Scientist: How does an antibody grip a helical surface where long, positively charged side chains mingle with hydrophobic ones? That is the problem posed by bacterial small ribosomal subunit protein bS20.

The target sequence is: MASSEEKRYQQSVKRHDRNQSVKSRLKTTIKKVIAATEAKDPAATETELRLAASELQKAGRKRILHPNTASRRVARLSRLVQKSKSAAVSA

The starting antibody Fv is: VH: DVKLVESGGGLVKLGGSLKLSCAASGFTFKDYEMSWVRQTPEKRLELVATIGYPGSNTYHPDTMKGRFTISRDNAKNTLYLQMSSLKSEDTALYYCARGTEGIDYYLEYWGQGTTLTVSS VL: DVVMTQTPLSLPVSLGDPASISCRSSQSLEYSYGGYSLHWYLQKPGQSPKLLIYKASNRASGVPDKFSGSGSGTDFTLKISRVEAEDQGVYFCSQGWYDPTTFGGGTKLEIK

Structure prediction before any mutation:
Amino acid sequence: MASSEEKRYQQSVKRHDRNQSVKSRLKTTIKKVIAATEAKDPAATETELRLAASELQKAGRKRILHPNTASRRVARLSRLVQKSKSAAVSA
Amino acid sequence: DVKLVESGGGLVKLGGSLKLSCAASGFTFKDYEMSWVRQTPEKRLELVATIGYPGSNTYHPDTMKGRFTISRDNAKNTLYLQMSSLKSEDTALYYCARGTEGIDYYLEYWGQGTTLTVSS
Amino acid sequence: DVVMTQTPLSLPVSLGDPASISCRSSQSLEYSYGGYSLHWYLQKPGQSPKLLIYKASNRASGVPDKFSGSGSGTDFTLKISRVEAEDQGVYFCSQGWYDPTTFGGGTKLEIK
Repeated sequence: MASSEEKRYQQSVKRHDRNQSVKSRLKTTIKKVIAATEAKDPAATETELRLAASELQKAGRKRILHPNTASRRVARLSRLVQKSKSAAVSA
Repeated sequence: DVKLVESGGGLVKLGGSLKLSCAASGFTFKDYEMSWVRQTPEKRLELVATIGYPGSNTYHPDTMKGRFTISRDNAKNTLYLQMSSLKSEDTALYYCARGTEGIDYYLEYWGQGTTLTVSS
Repeated sequence: DVVMTQTPLSLPVSLGDPASISCRSSQSLEYSYGGYSLHWYLQKPGQSPKLLIYKASNRASGVPDKFSGSGSGTDFTLKISRVEAEDQGVYFCSQGWYDPTTFGGGTKLEIK
């Protein structure tokens, strides 16, 4: 009983820690995309978008986020990047 | 001058159907996420549906799922809400709203609304 | 769904006095480090809602600087430095990070 209960608790803690790590990386990657678009740096923007999209898709596959939510967030980030590229060309 | 004009509201019996329209102008309609938001008689605001651009990515809260369908016609700059199996709690003022271009979602412009009344 | 709780529900204020409205969310609204998905709308009598503050602290176009937003995590505040008759209406907070977008119950601001 104690061994089985301890095992379930340790698996619960491990899953929680993994989910928090993913959420922390998502906050960082999203900030980097936003910062790159504000700096009007197209190469950094493309790189950061690719990384952020990968992290969001991973979170969707792992059900840390609903897959539809992950997809909508990727689409919104992609639009943000596309808008910044169009503004840079016009300027 | 962003302009959103809702129409199609009216009096409908329980279990009935109605289609709302929203005519949009003053911006490139096809490039924006659009939403329907309703305001109940108690003045509470509730998201009814959201549609992404160009139009295939839709979202409905669980309470609306299966009864309401959001759609858009980008050639006509028009947003739609098809409502069916109407209940008394669907009585509300229905707003058309334009979503943000940003990473999270907020509603930059709202129409004046069209009223749906569901009677027994 | 993320629950948005506003206080107070009714806010009578003397002309020229400051006002403060609180909004609390059931989940953290931080979508990136330092970025918060907390938005404020004002619905004046007989009008549709209009965006007032976005991303916790940014004023929408045409919004006077007497309106300020602050807060982080789950606790946010809207302040009005000097209330005028034109500021009357219902203030709503909203979050747009979690699906569905949800709204607070509203705070009715009136000149007493």

Colleague: Every structure and outcome here is computed, and none is measured. HC and LC mark the binder's heavy and light chains, and residues without a chain label are the target's. Numbering runs sequentially along each chain, without an antibody scheme.

Scientist: Take HC T to G at position 100 with LC Y to T at position 33. HC T100 has no stable contact, while LC Y33 rests on K27 and T28 and makes a backbone hydrogen bond to K31. Does this improve or worsen predicted binding?

Colleague: It improves it, so this variant becomes the running best. HC G100 gains a backbone hydrogen bond to R79, and LC T33 packs against K31 while keeping its bond. Glycine may let the loop settle closer, but neither edit is isolated.

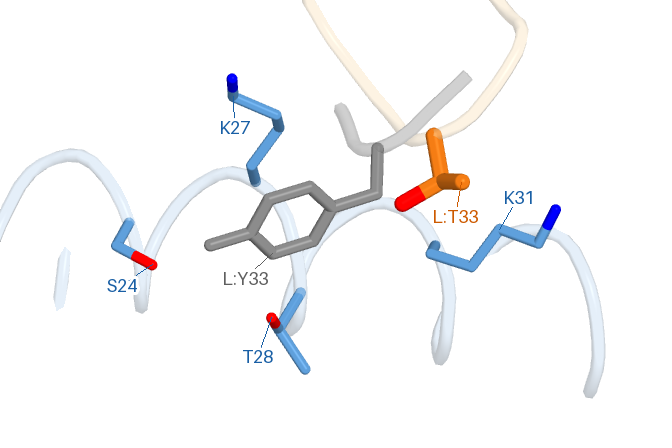
LC Y to T at position 33, with the old side chain gray, the new one orange, and target S24, K27, T28 and K31 blue. Only one of the repeated predictions is pictured each time, with dashes for its possible hydrogen bonds; the text follows the consensus of the predictions, so the two can differ.

Scientist: Consider HC Y to H at position 53 and HC Y to Q at position 105. The first tyrosine lies against A75 and R79, bonding to the A75 backbone, and the second against R76. Describe the predicted binding consequence.

Colleague: None, so neither edit stays. The replacements only graze R79 and R76, and HC E33 loses its R72 salt bridge. New packing of HC Y59 on R72 may compensate.

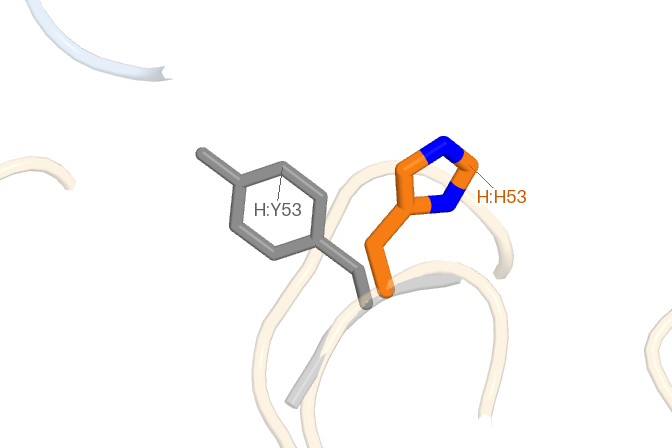
HC Y to H at position 53, with the old binder laid onto the new pose.

Scientist: HC E33 forms salt bridges with R72 and R76, and HC Y59 touches H66. Do HC E to H at position 33 and HC Y to L at position 59 leave the target bound more firmly than the running best does?

Colleague: No, far less firmly by prediction, and both are dropped. The variant cannot be placed reliably, so its contacts are unknown. Removing a negative charge beside the arginines is a plausible cause, though the leucine may contribute.

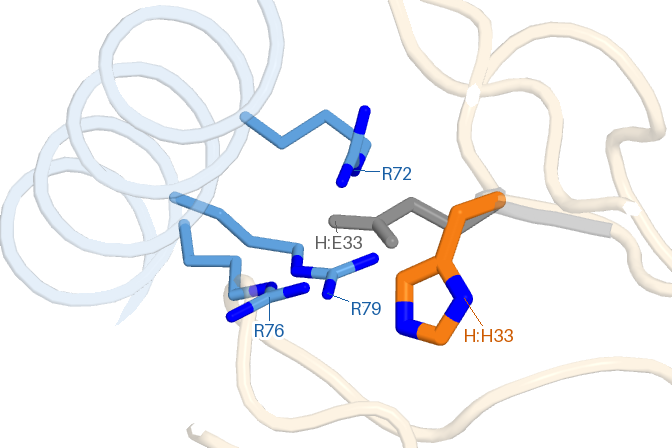
HC E to H at position 33, laid onto the earlier pose, with target R72, R76 and R79.

Scientist: HC E101 pairs with K83, and LC Y31 brushes K27 and I30. Can you tell me whether HC E to D at position 101 with LC Y to F at position 31 improves or worsens binding?

Colleague: Neither; the prediction looks neutral, and the running best stands. Aspartate keeps the salt bridge and phenylalanine the light contacts, so these conservative swaps seem to preserve the relevant chemistry.

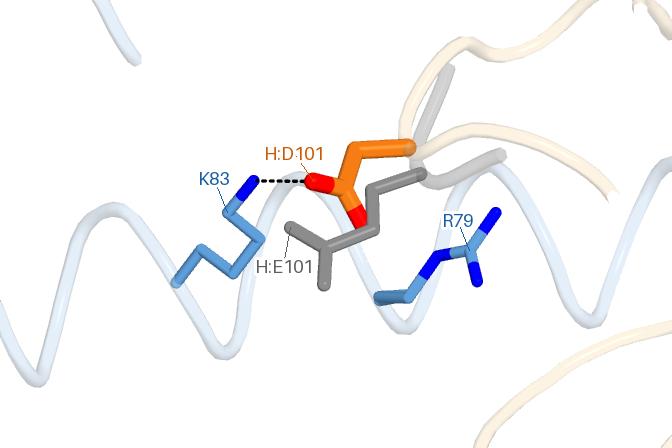
HC E to D at position 101, with target R79 and K83.

Scientist: This variant edits HC alone: Y to N at position 53, T to K at position 58 and G to N at position 102. The tyrosine contacts A75 and R79, the threonine has a backbone bond to N68, and the glycine skims R76 and R79. The predicted effect?

Colleague: None, and nothing carries forward. HC N53 has no lasting contact, HC K58 grazes R72, and HC N102 grazes R76 and L80. Other contacts with R72 disappear, perhaps offset by new packing on R76 and I30.

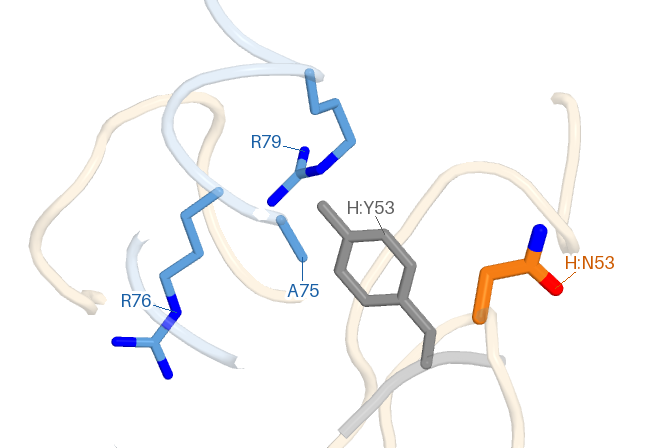
HC Y to N at position 53, with target A75, R76 and R79.

Scientist: HC G99 has no regular partner, and LC Y31 lightly meets K27 and I30. I'm curious whether HC G to I at position 99 with LC Y to F at position 31 holds the target more firmly.

Colleague: Yes, more firmly as modelled, and both join the running best. HC I99 only skims R76, and LC F31 keeps its faint contacts, but the pose shifts. HC E33 trades its R72 salt bridge for R79, and HC G100 bonds to R76. The added bulk may reposition the loop, although isoleucine is not tested alone.

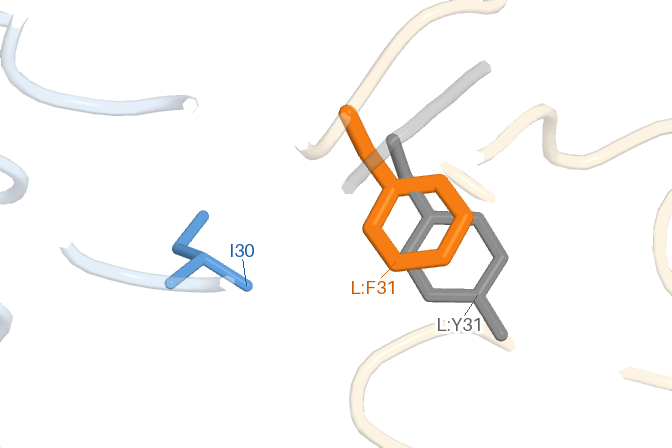
LC Y to F at position 31, with target I30.

Scientist: HC I103 nestles among I30, R73 and L77, and LC S32 sits against I30 and K31. Does HC I to W at position 103 with LC S to Y at position 32 improve or worsen predicted binding?

Colleague: It worsens it greatly, so both are discarded. The two rings lie on I34 instead, and LC contacts with K27 and L65 are lost. One or both may be too bulky for the original spaces.

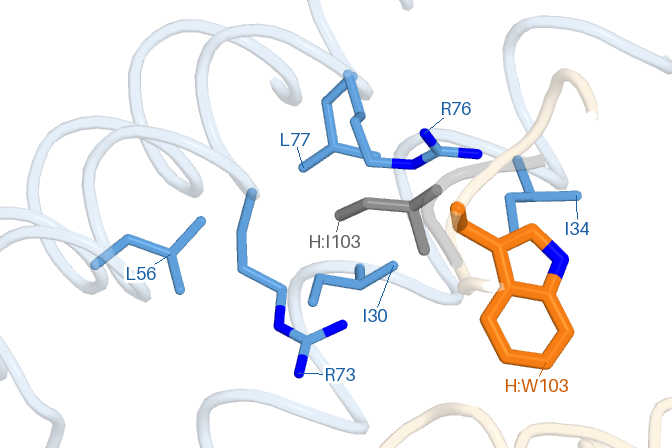
HC I to W at position 103, with target I30, I34, L56, R73, R76 and L77.

Scientist: Take HC Y to G at position 53 and HC G to T at position 100. The tyrosine now leans on R79, and the glycine makes a backbone bond to R76. A verdict on the computed consequence?

Colleague: Decline. It is steep, and neither edit stays. HC G53 loses contact, while HC T100 keeps the bond, but HC I103 and HC Y105 lose packing on R73. Threonine may strain that loop, or glycine may loosen its own more than histidine or asparagine does.

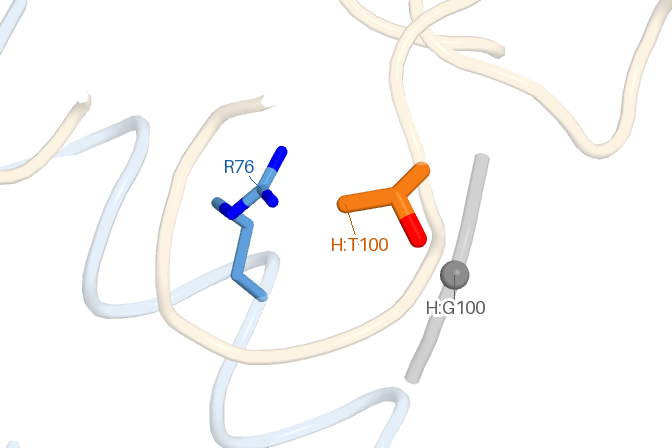
HC G to T at position 100, with target R76.

Scientist: HC I99 just reaches R76, and LC Y98 rests on L65. With HC I to L at position 99 and LC Y to F at position 98, is the target expected to be held more firmly?

Colleague: No, just as firmly, so the running best is unchanged. Both contacts persist, though HC Y105 loses a hydrogen bond to R72. Similar shapes apparently suffice here.

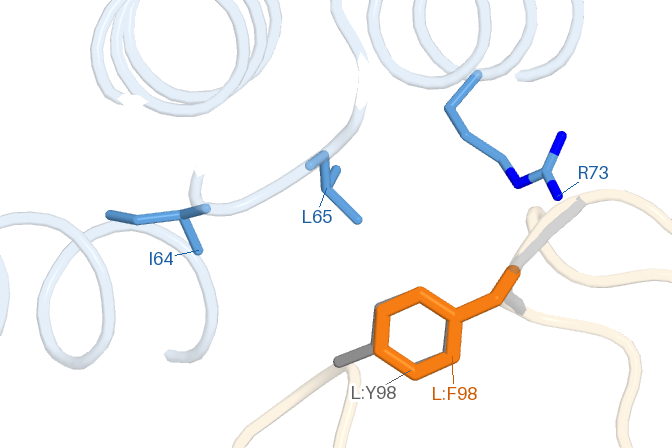
LC Y to F at position 98, with target I64, L65 and R73.

Scientist: Consider HC I to D at position 103 with LC T to W at position 33. The isoleucine touches I30, R73 and L77, while the threonine touches K31 and bonds backbone to backbone with K27. Does predicted binding improve or worsen?

Colleague: It worsens sharply, and both edits are rejected. No trustworthy pose emerges, so contacts cannot explain it. A charge beside I30 and L77 could be costly to bury, and tryptophan could crowd the LC loop.

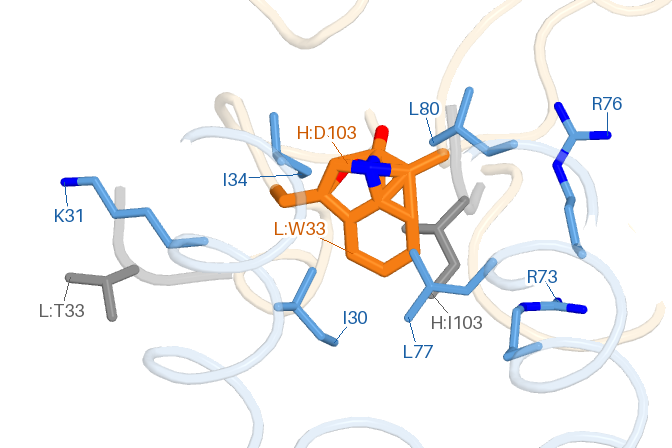
LC T to W at position 33 and HC I to D at position 103, laid onto the earlier pose, with target residues including I30, K31, R73 and L77.

Scientist: What about HC I to L at position 103 and HC D to L at position 104? The isoleucine has those same partners, and the aspartate makes a backbone bond to R76. Give the predicted consequence.

Colleague: Decline. It is large, so neither is kept. Both leucines make backbone bonds to R76, but HC L103 packs against R76 and L77, leaving I30 and R73, and the LC loses packing on L65. Isoleucine's branching may matter, as may the lost negative charge.

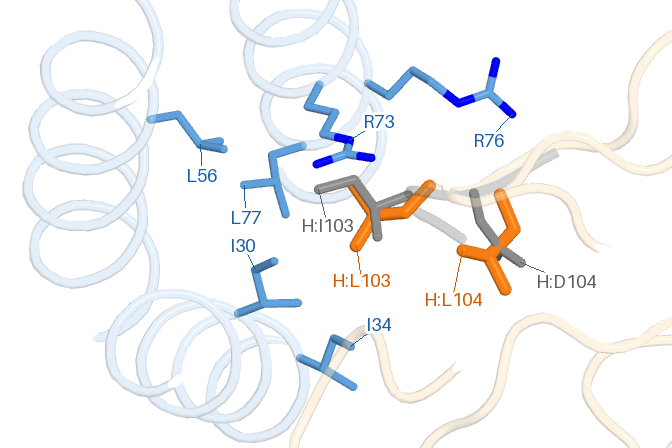
HC I to L at position 103 and HC D to L at position 104, with target residues including I30, R73, R76 and L77.

Scientist: Take HC E to D at position 33, LC S to A at position 32 and LC G to I at position 35. The glutamate packs and pairs with R76 and R79, the serine meets I30 and K31, and the glycine has no consistent partner. Is the target bound more firmly?

Colleague: Yes, more firmly in the prediction, and all three enter the running best. HC D33 keeps both salt bridges, LC A32 keeps the packing, and LC I35 brushes K31 and I34. HC Y105 also gains a hydrogen bond to R73. A more hydrophobic LC loop may suit this helix, but no single edit can take the credit.

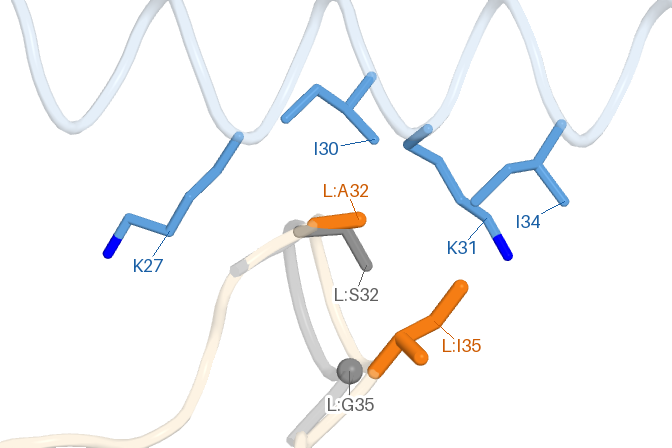
LC S to A at position 32 and LC G to I at position 35, with target K27, I30, K31 and I34.

Scientist: On HC, consider K to S at position 30, N to R at position 57 and E to D at position 101. The lysine has no stable contact, the asparagine lies against R72, and the glutamate packs and pairs with K83. Does this improve or worsen binding?

Colleague: Neither; it is predicted to be neutral and is set aside. HC S30 stays unengaged, HC R57 bonds to S71 and touches R72 and A75, and HC D101 keeps only the salt bridge. Arginine's extra contacts may be offset by repulsion from this positive surface.

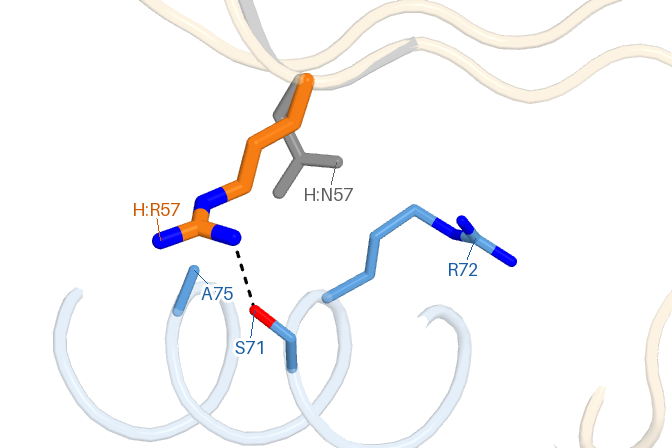
HC N to R at position 57, with target S71, R72 and A75.

Scientist: Suppose only HC N to R at position 57 and HC E to D at position 101, starting from those same R72 and K83 contacts. The modelled consequence?

Colleague: None, so the running best holds. HC R57 again reaches S71, R72 and A75, and HC D101 both packs and pairs with K83. This suggests the serine edit is not masking a gain.

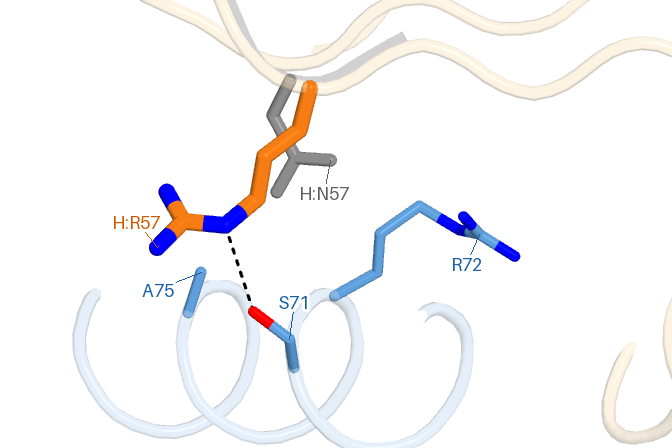
HC N to R at position 57, shown beside target S71, R72 and A75.

Scientist: And HC K to S at position 30, where there is no firm contact, with HC E to D at position 101, which engages K83? Is the target held more firmly?

Colleague: No, just as firmly by computation, and neither is adopted. HC S30 finds no partner and HC D101 retains the salt bridge, so either acid seems adequate.

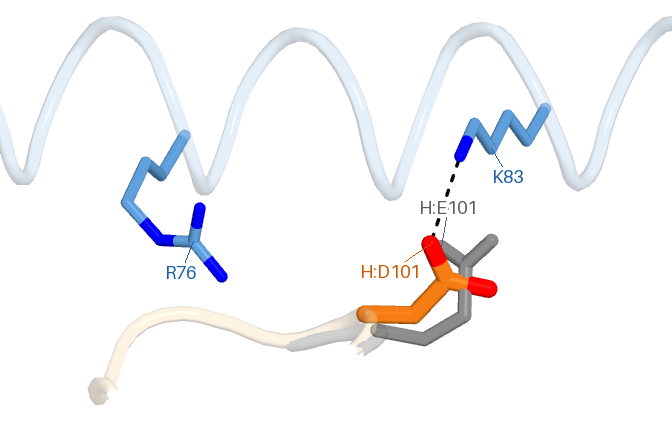
HC E to D at position 101, with target R76 and K83.

Scientist: Which design comes out best overall?

Colleague: The one carrying HC D33, I99 and G100 with LC F31, A32, T33 and I35. It is predicted to bind far better than the start, with a confidently modelled interface.

Its sequence is: VH: DVKLVESGGGLVKLGGSLKLSCAASGFTFKDYDMSWVRQTPEKRLELVATIGYPGSNTYHPDTMKGRFTISRDNAKNTLYLQMSSLKSEDTALYYCARIGEGIDYYLEYWGQGTTLTVSS VL: DVVMTQTPLSLPVSLGDPASISCRSSQSLEFATGIYSLHWYLQKPGQSPKLLIYKASNRASGVPDKFSGSGSGTDFTLKISRVEAEDQGVYFCSQGWYDPTTFGGGTKLEIK

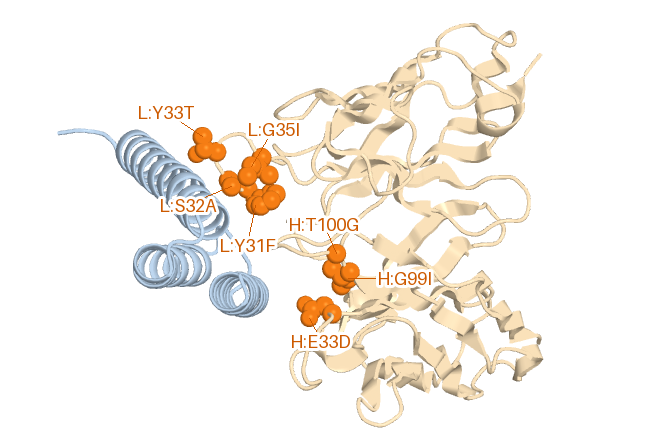
The whole final complex, with the target pale blue, the binder pale orange, and side chains that differ from the start as orange spheres.

Scientist: So what does this target want from a binder?

Colleague: The predictions favor acids facing its positive charges: HC D33 at R76 and R79, either acid at HC position 101 for K83, LC E30 at K27, and LC D99 at R72 and R73. They favor HC I103 fitted among I30, R73 and L77, in a loop whose backbone bonds to R76, including at HC G100. Compact LC A32 and T33 cover I30 and K31, while aromatic HC Y105 and LC W97 flank R73.

Because the edits come in groups, the cautions are inferences. Avoid replacing HC I103, removing the acids at HC positions 33 and 104, putting large rings at LC positions 32 and 33, or combining HC G53 with HC T100.